Client: What stands out at this site on the 16S rRNA-processing protein from Flavobacteriales?

Consultant: A leucine on a helix near the target's C-terminus, which several side chains of the starting minibinder's sheet meet. All the structures and outcomes here are computed, and none has been measured.

Client: Here are the sequences.

Target: MKTELYLPLDLLPKLDGDKFYFHEVIGFTIKDENYGEVGVLRGINDSTAQALFEIDRDGVEILIPMNDEFIVKVDREHKTIIVNTPVGLIDLYLE

Starting binder: RNLSGRSREEILSAVLEVLKRNGFEVPEGSKFAKKGDNYAFISLKDNRISVLVSTKNGKTVRMRISRESLEEFLERLDKAIKEFLQ

The predicted pose of the binder on its target:
């Protein structure tokens, strides 16, 4: 017999540094070290082997791979994820 | 409007096959590819196809379809990737 347990989100252990729960960061601002403010995180697509930040900027979807190479910092105080992405990536989606 | 009567999914698949032929690994269903520390990104909007390839050193090349067929673009993309990654 399978028993499912559901916990309130505020009972989950806090995560430190650049580790985070997906629900924790929805709505954060994504900011690139070179480009500046990218947009607002609307979701994380983890349906493939490479999870992607799904970011909204004025109705345009921007996709950034969620990996250690691009994530610089998760700033919970300011609800911001700082990334460092390849030059031109943000503009690729905006054109 | 579809290029040469192809759907967005067919166009994406064709672009991804060029990337795979050049040694990129492509997570299933993604618009993203990786070959070591090199990355390739794909943007599809209406009749526009753009591909960005980047290296570890921050060098990038972008190819955008213009007044050409999908097949002509794919050949140009393949050549550009080979030259860029040499």
């Amino acid at each position: 017999m399978k028993t499912e347990l559901y916990l309130p989100l505020d009972l989950l252990p806090k995560l430190d540094g650049d580790k985070f729960y997906f629900h924790e960061v929805i709505g954060f601002t994504i900011k690139d070290e070179n480009y500046g403010e990218v947009g607002v995180l609307r979701g994380i697509n983890d349906s493939t082997a490479q999870a992607l930040f799904e970011i909204d900027r004025d109705g345009v979807e921007i996709l950034i791979p969620m990996n250690d190479e691009f994530i610089v910092k998760v700033d919970r105080e300011h609800k911001t994820i700082i990334v460092n992405t390849p030059v031109g990536l943000i503009d690729l989606y905006l054109e | 409007r579809n290029l040469s009567g192809r759907s967005r999914e067919e166009i994406l698949s064709a672009v991804l096959e060029v990337l795979k032929r050049n040694g990129f690994e492509v997570p299933e269903g993604s618009k993203f590819a990786k070959k070591g520390d090199n990355y390739a990104f794909i943007s599809l909007k209406d009749n526009r196809i753009s591909v960005l390839v980047s290296t570890k050193n921050g060098k990038t090349v972008r190819m955008r379809i213009s007044r050409e067929s999908l097949e002509e673009f794919l050949e140009r993309l393949d050549k550009a990737i080979k030259e860029f990654l040499q």

Each step mutates the incumbent, the best design so far, and is compared with it. The first puts tyrosine in place of the binder's Leu52, a strand residue resting against the target's Leu89 and that helix leucine, Leu92. What happens?

Consultant: It is predicted to impair binding severely, and the starting design stays. No reliable binding arrangement emerges. A long aromatic ring with a polar tip probably fits poorly against these leucines.

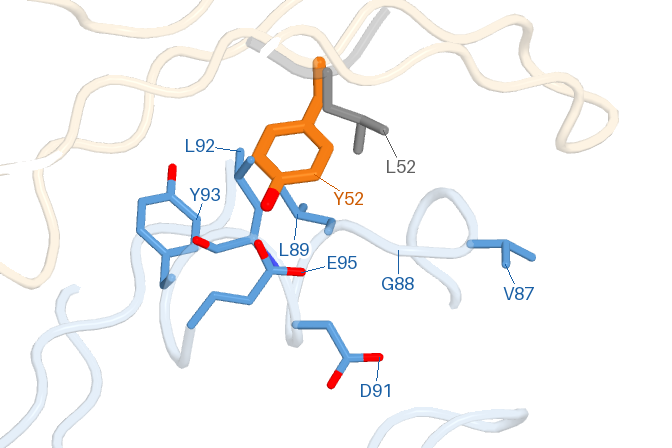
Tyrosine in place of the binder's Leu52, laid onto the earlier pose near target Leu89 and Leu92, with the old side chain gray, the new one orange and target residues blue. Each close-up shows one of several predicted models, with close polar atoms joined by dashes; only those that persist from model to model count as bonds in the text.

Client: What about alanine in place of Ser43? This strand serine touches the target's Leu92 and hydrogen-bonds to its backbone.

Consultant: Predicted binding is essentially unchanged, so serine stays. Alanine still touches Leu92, but the hydrogen bond goes, as does one from the binder's Lys45 to the backbone of target Tyr93. Neither seems essential.

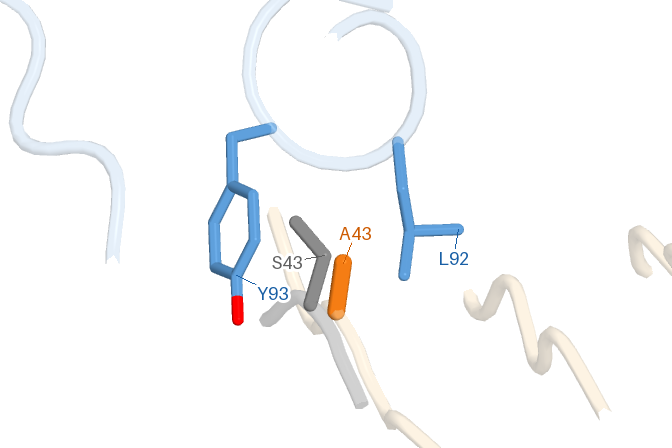
Alanine in place of the binder's Ser43, beside target Leu92 and Tyr93.

Client: And leucine in place of Phe32, which lies on the first strand against the target's Gln50 and Pro65?

Consultant: This is predicted to improve binding, and the variant becomes the incumbent. Leucine keeps both partners, while the binder's Leu52 loses touch with target Leu89. A smaller hydrophobic group may settle more easily here, though the contacts don't explain the gain.

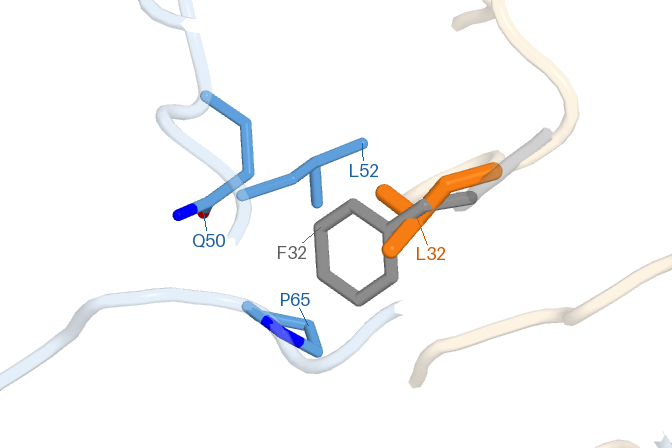
Leucine in place of the binder's Phe32, with target Gln50, Leu52 and Pro65.

Client: In this new incumbent, Ser43 still touches and hydrogen-bonds to the target's Leu92. How does alanine in place of Ser43 fare now?

Consultant: The predicted effect is neutral, and it isn't kept. Alanine touches target Leu92 and Tyr93, which may offset losing the serine's hydrogen bond and that of the binder's Lys45.

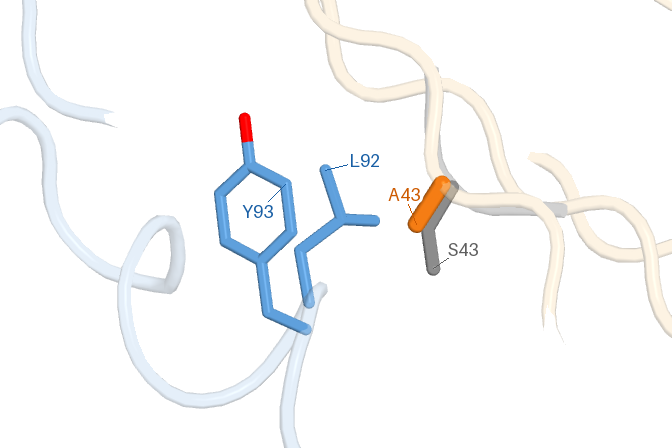
Alanine in place of the binder's Ser43, near target Leu92 and Tyr93.

Client: Next come lysine in place of Glu28, lysine in place of Leu32 and asparagine in place of Tyr39. On the target, Glu28 grazes Thr48 from a loop, Leu32 meets Gln50 and Pro65, and the strand residue Tyr39 leans on Phe70 and hydrogen-bonds to Asn67.

Consultant: Together they are predicted to diminish binding sharply, and all are dropped. The complex cannot be modelled with confidence. Replacing hydrophobic surface with charged and polar groups is a plausible cause, but no single mutation can be blamed.

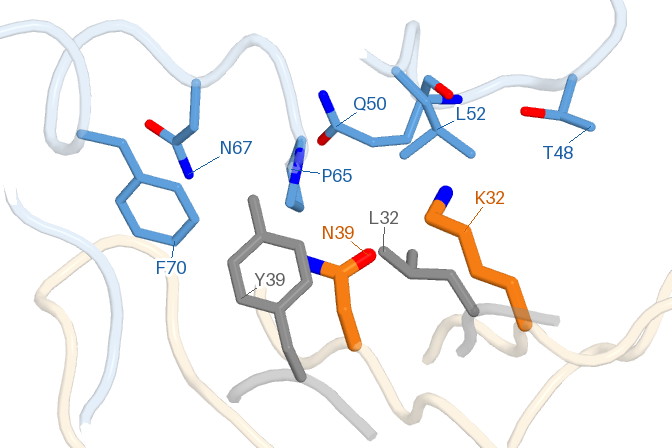
Lysine in place of the binder's Leu32 and asparagine in place of its Tyr39, near target Gln50, Pro65, Asn67 and Phe70.

Client: Take serine in place of Thr60, on the fourth strand. The threonine hydrogen-bonds to the backbone of the target's Val87.

Consultant: The predicted effect is negative, so threonine remains. Serine makes the same bond, leaving the contacts no help as an explanation. Threonine's branched side chain suits strands and may hold this one steadier.

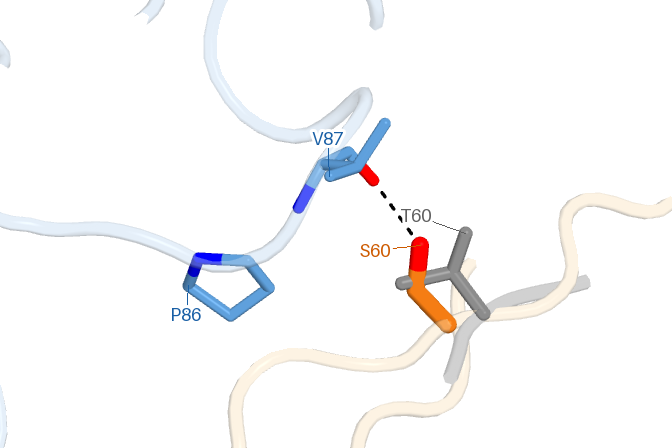
Serine in place of the binder's Thr60, with target Pro86 and Val87.

Client: Val51, on the third strand, only brushes the target's Leu92. What does phenylalanine in place of Val51 do?

Consultant: It is predicted to impair binding greatly and is discarded. No dependable complex appears. Since side chains alternate along a strand, this one probably points toward the binder's own core, where a ring could crowd the fold.

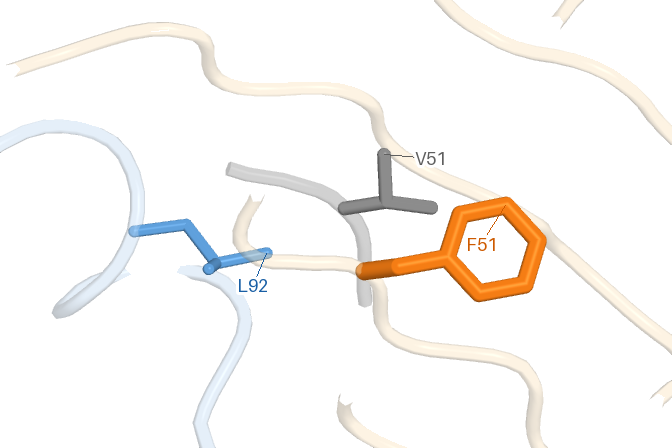
Phenylalanine in place of the binder's Val51, near target Leu92.

Client: And leucine in place of Val51, starting from that same glancing contact?

Consultant: Leucine is predicted to diminish binding too, though less drastically, so valine stays. It still just brushes target Leu92, while the binder's Leu52 trades target Gly88 for Leu89. The penalty grows with size, which suggests limited room.

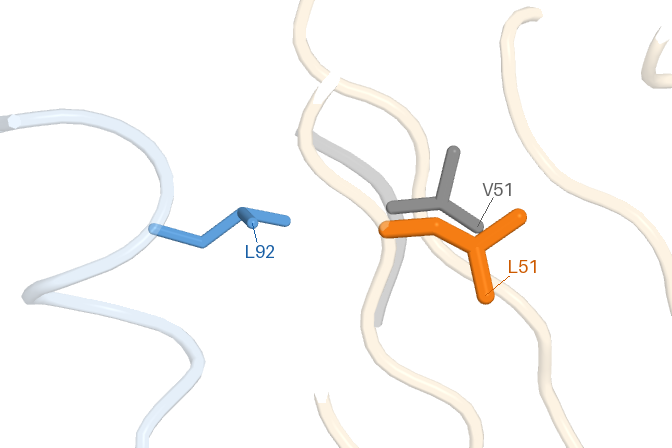
Leucine in place of the binder's Val51, near target Leu92.

Client: How about methionine in place of Phe41? That ring extends from the second strand onto the target's Pro65 and Leu89.

Consultant: The predicted effect is strongly negative, and phenylalanine is retained. The variant has no trustworthy placement on the target. Methionine is hydrophobic too, but its thin, flexible chain probably cannot cover this patch as a broad, rigid ring does.

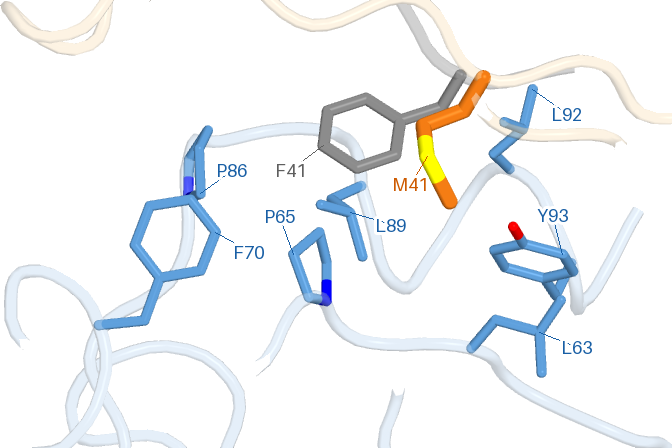
Methionine in place of the binder's Phe41, with target Pro65, Phe70, Leu89 and Leu92.

Client: Now glutamate in place of Pro27, a loop residue that hardly reaches the target's Thr48.

Consultant: This is predicted to boost binding substantially, giving a new incumbent. Glu27 settles against target Thr48 and hydrogen-bonds to the backbone of Ala49. Proline has no polar side chain and restricts its own backbone, so glutamate may offer both a bonding group and the freedom to reach this target loop.

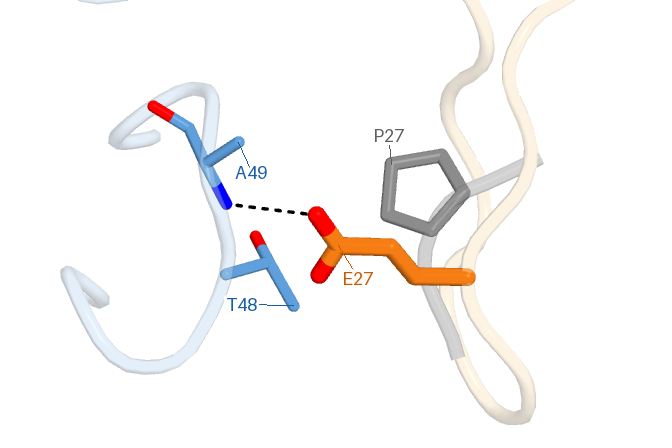
Glutamate in place of the binder's Pro27, with target Thr48 and Ala49.

Client: Tyr39 now lies against the target's Pro65 and Phe70 and hydrogen-bonds to Asn67 and Glu69. What of histidine in place of Tyr39?

Consultant: Histidine is predicted to impair binding markedly and isn't adopted. It holds on to target Glu69 and Phe70 but loses Pro65 and Asn67, and the binder's Leu52 shifts from target Gly88 to Leu89. The smaller, more polar ring likely covers too little.

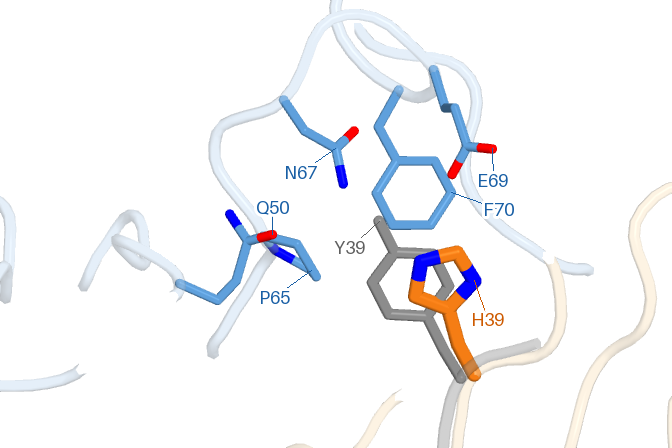
Histidine in place of the binder's Tyr39, with target Pro65, Asn67, Glu69 and Phe70.

Client: Suppose we have isoleucine in place of the binder's Leu52, which currently touches target Gly88 and Leu92.

Consultant: The predicted effect is heavily negative, with no credible docking, so leucine stays. Isoleucine has the same size but branches nearer the backbone. Taken with the tyrosine result, this suggests that the spot selects for shape as well as hydrophobicity.

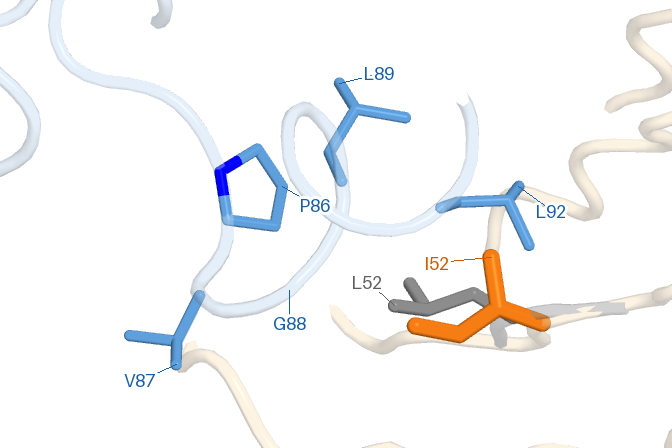
Isoleucine in place of the binder's Leu52, with target Gly88, Leu89 and Leu92.

Client: What about glutamine in place of Tyr39, with the tyrosine still spanning target Pro65, Asn67, Glu69 and Phe70?

Consultant: That is predicted to diminish binding steeply, and tyrosine stays. Glutamine keeps only the hydrogen bond to target Glu69. Other contacts rearrange too: the binder's Lys31 leaves target Leu63, and its Lys45 gains a bond to the backbone of target Glu61. Bonding to Glu69 apparently cannot substitute for the ring.

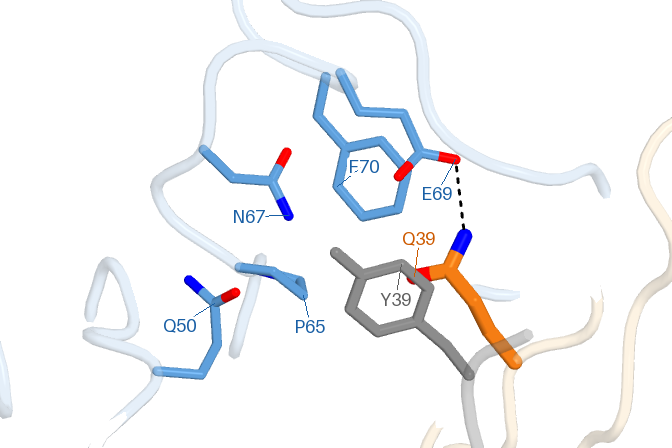
Glutamine in place of the binder's Tyr39, with target Pro65, Asn67, Glu69 and Phe70.

Client: The next step combines valine in place of Tyr39, tyrosine in place of Arg48 and serine in place of Thr60. Tyr39 has those same partners, Arg48 skims the target's Glu95, and Thr60 now only grazes its Pro86 and Val87.

Consultant: The combination has a large negative predicted effect and is set aside. Its position on the target is uncertain. Earlier steps make the loss of Tyr39 and Thr60 suspect, but the shares cannot be separated.

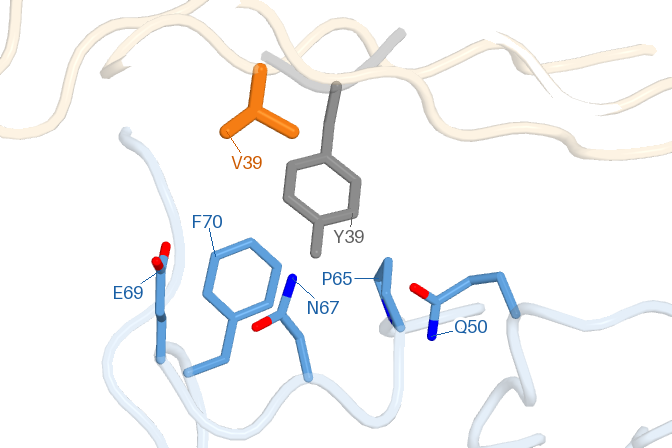
Valine in place of the binder's Tyr39, near target Pro65, Glu69 and Phe70.

Client: With Glu27 present, what does alanine in place of Ser43 do? The serine still touches target Leu92 and bonds to its backbone.

Consultant: Predicted binding holds about level, and the incumbent stands. Alanine again meets target Leu92 and Tyr93, while the hydrogen bonds from the serine and from the binder's Lys45 vanish. Being small may matter more here than carrying a hydroxyl.

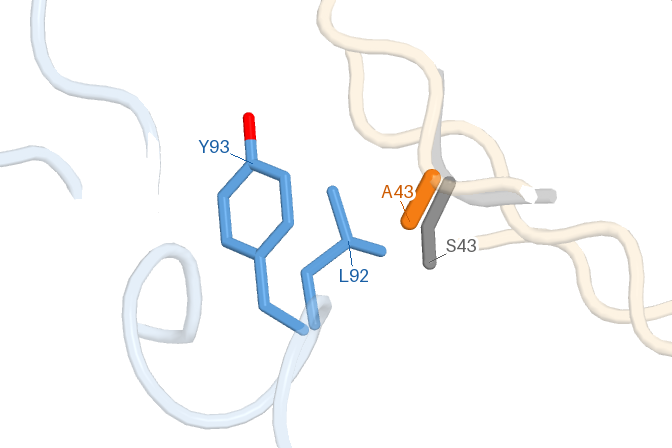
Alanine in place of the binder's Ser43, next to target Leu92 and Tyr93.

Client: Consider methionine in place of Leu32, asparagine in place of Tyr39 and isoleucine in place of Leu52. Leu32 touches Gln50 and the target's own Leu52, Tyr39 spans target Pro65, Asn67, Glu69 and Phe70, and the binder's Leu52 meets target Gly88 and Leu92.

Consultant: These are predicted to impair binding badly, and none is kept. No convincing complex forms. The isoleucine alone had a similar result, and losing the tyrosine probably adds to the trouble. Methionine's part is unknown.

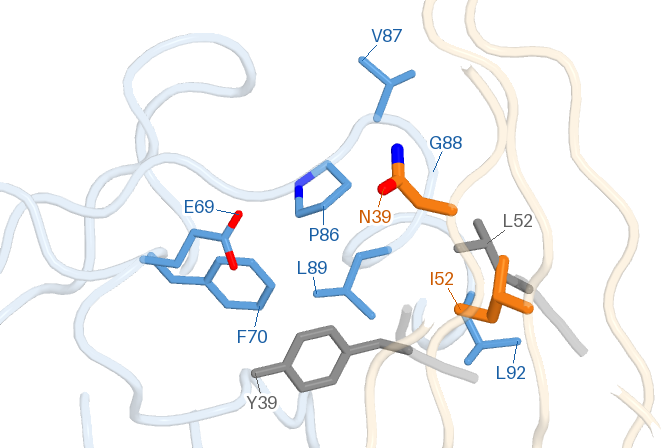
Isoleucine in place of the binder's Leu52 and asparagine in place of its Tyr39, with target Glu69, Phe70, Leu89 and Leu92.

Client: Then methionine in place of Glu27, methionine in place of Arg48 and tyrosine in place of Arg64? Glu27 holds target Thr48 and Ala49, Arg48 skims target Glu95, and Arg64 forms a salt bridge with that glutamate.

Consultant: The set is predicted to diminish binding drastically, so the incumbent remains. The binder finds no well-defined seat. Removing charged groups at both the loop and the salt bridge may loosen both sides of the interface, though no mutation is isolated.

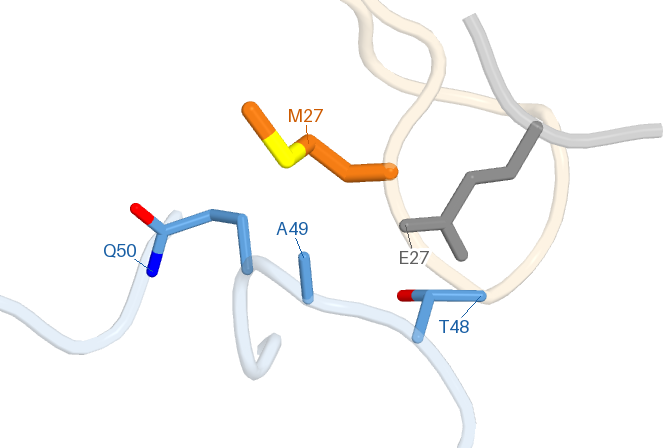
Methionine in place of the binder's Glu27, laid onto the earlier pose near target Thr48, Ala49 and Gln50.

Client: What about phenylalanine in place of Leu32, alanine in place of Ser54 and serine in place of Thr55? Leu32 touches the target's Gln50 and Leu52. On the third strand, Ser54 meets target Pro86, and Thr55 has no lasting partner.

Consultant: The predicted effect is positive, and this becomes the incumbent. Phe32 reaches target Gln50, Pro65 and Phe70, Ala54 keeps Pro86, and Ser55 stays clear. The binder's Ser30 gains target Thr48, its Lys34 forms a salt bridge with Glu69, and its Leu52 regains Leu89. Meanwhile its Tyr39 loses Pro65 and Asn67, and its Ser43 loses the hydrogen bond.

Alanine may suit the nonpolar proline, but the credit belongs to the group. Leucine did better at position 32 earlier, so phenylalanine either benefits from its new surroundings or is carried by the other mutations.

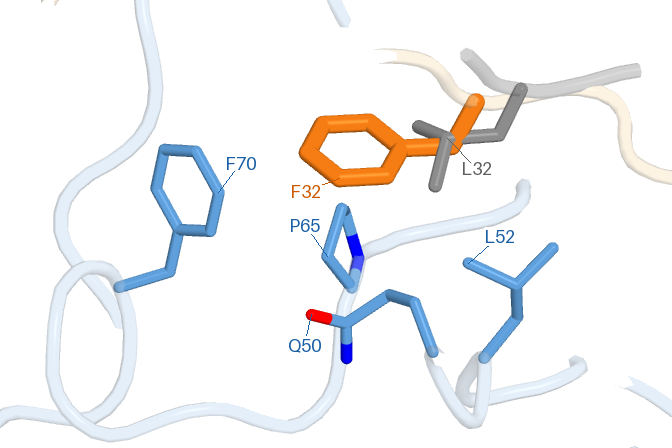
Phenylalanine in place of the binder's Leu32, with target Gln50, Leu52, Pro65 and Phe70.

Client: Ser43 now rests against target Leu92 and Tyr93 without a hydrogen bond. What follows from alanine in place of Ser43?

Consultant: There is no appreciable predicted change, and serine stays. Alanine keeps both contacts, although the binder's Lys45 lets go of target Tyr93 entirely. Either small residue seems adequate.

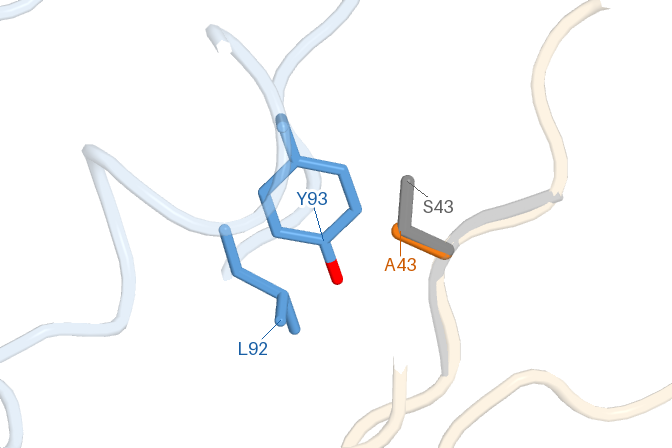
Alanine in place of the binder's Ser43, alongside target Leu92 and Tyr93.

Client: Which design is best overall?

Consultant: The one carrying glutamate in place of Pro27, alanine in place of Ser54 and serine in place of Thr55, with Phe32 restored. These mutations are predicted to improve binding greatly over the start, and the interface is modelled with confidence.

Final binder: RNLSGRSREEILSAVLEVLKRNGFEVEEGSKFAKKGDNYAFISLKDNRISVLVASKNGKTVRMRISRESLEEFLERLDKAIKEFLQ

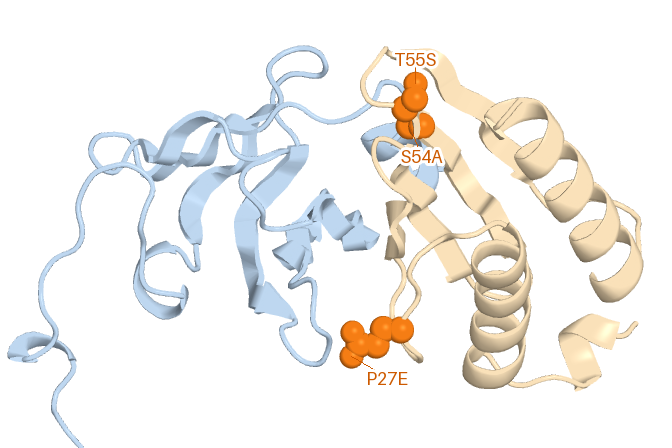
The whole final complex, with the target pale blue, the binder pale orange and side chains that differ from the start as orange spheres.

Client: So what does this target want from a binder?

Consultant: The predictions favor a sheet that covers the target's hydrophobic patch of Pro65, Phe70, Pro86, Leu89 and Leu92 with well-matched shapes. On the binder, that means phenylalanine at 41, leucine at 52 and tyrosine at 39, which offers both a ring and a hydrogen bond. Position 32 accepts leucine or phenylalanine, depending on context, and small side chains suit 43 and 54.

At the edges, they favor glutamate at binder position 27, against target Thr48 and Ala49. The final model also pairs the binder's Lys34 with target Glu69, and its Arg62 and Arg64 with target Glu95, though no step tests those salt bridges alone.

They weigh against smaller side chains at binder position 39, methionine at 41, tyrosine or isoleucine at 52, anything bulkier than valine at 51, and trimming Thr60 to serine.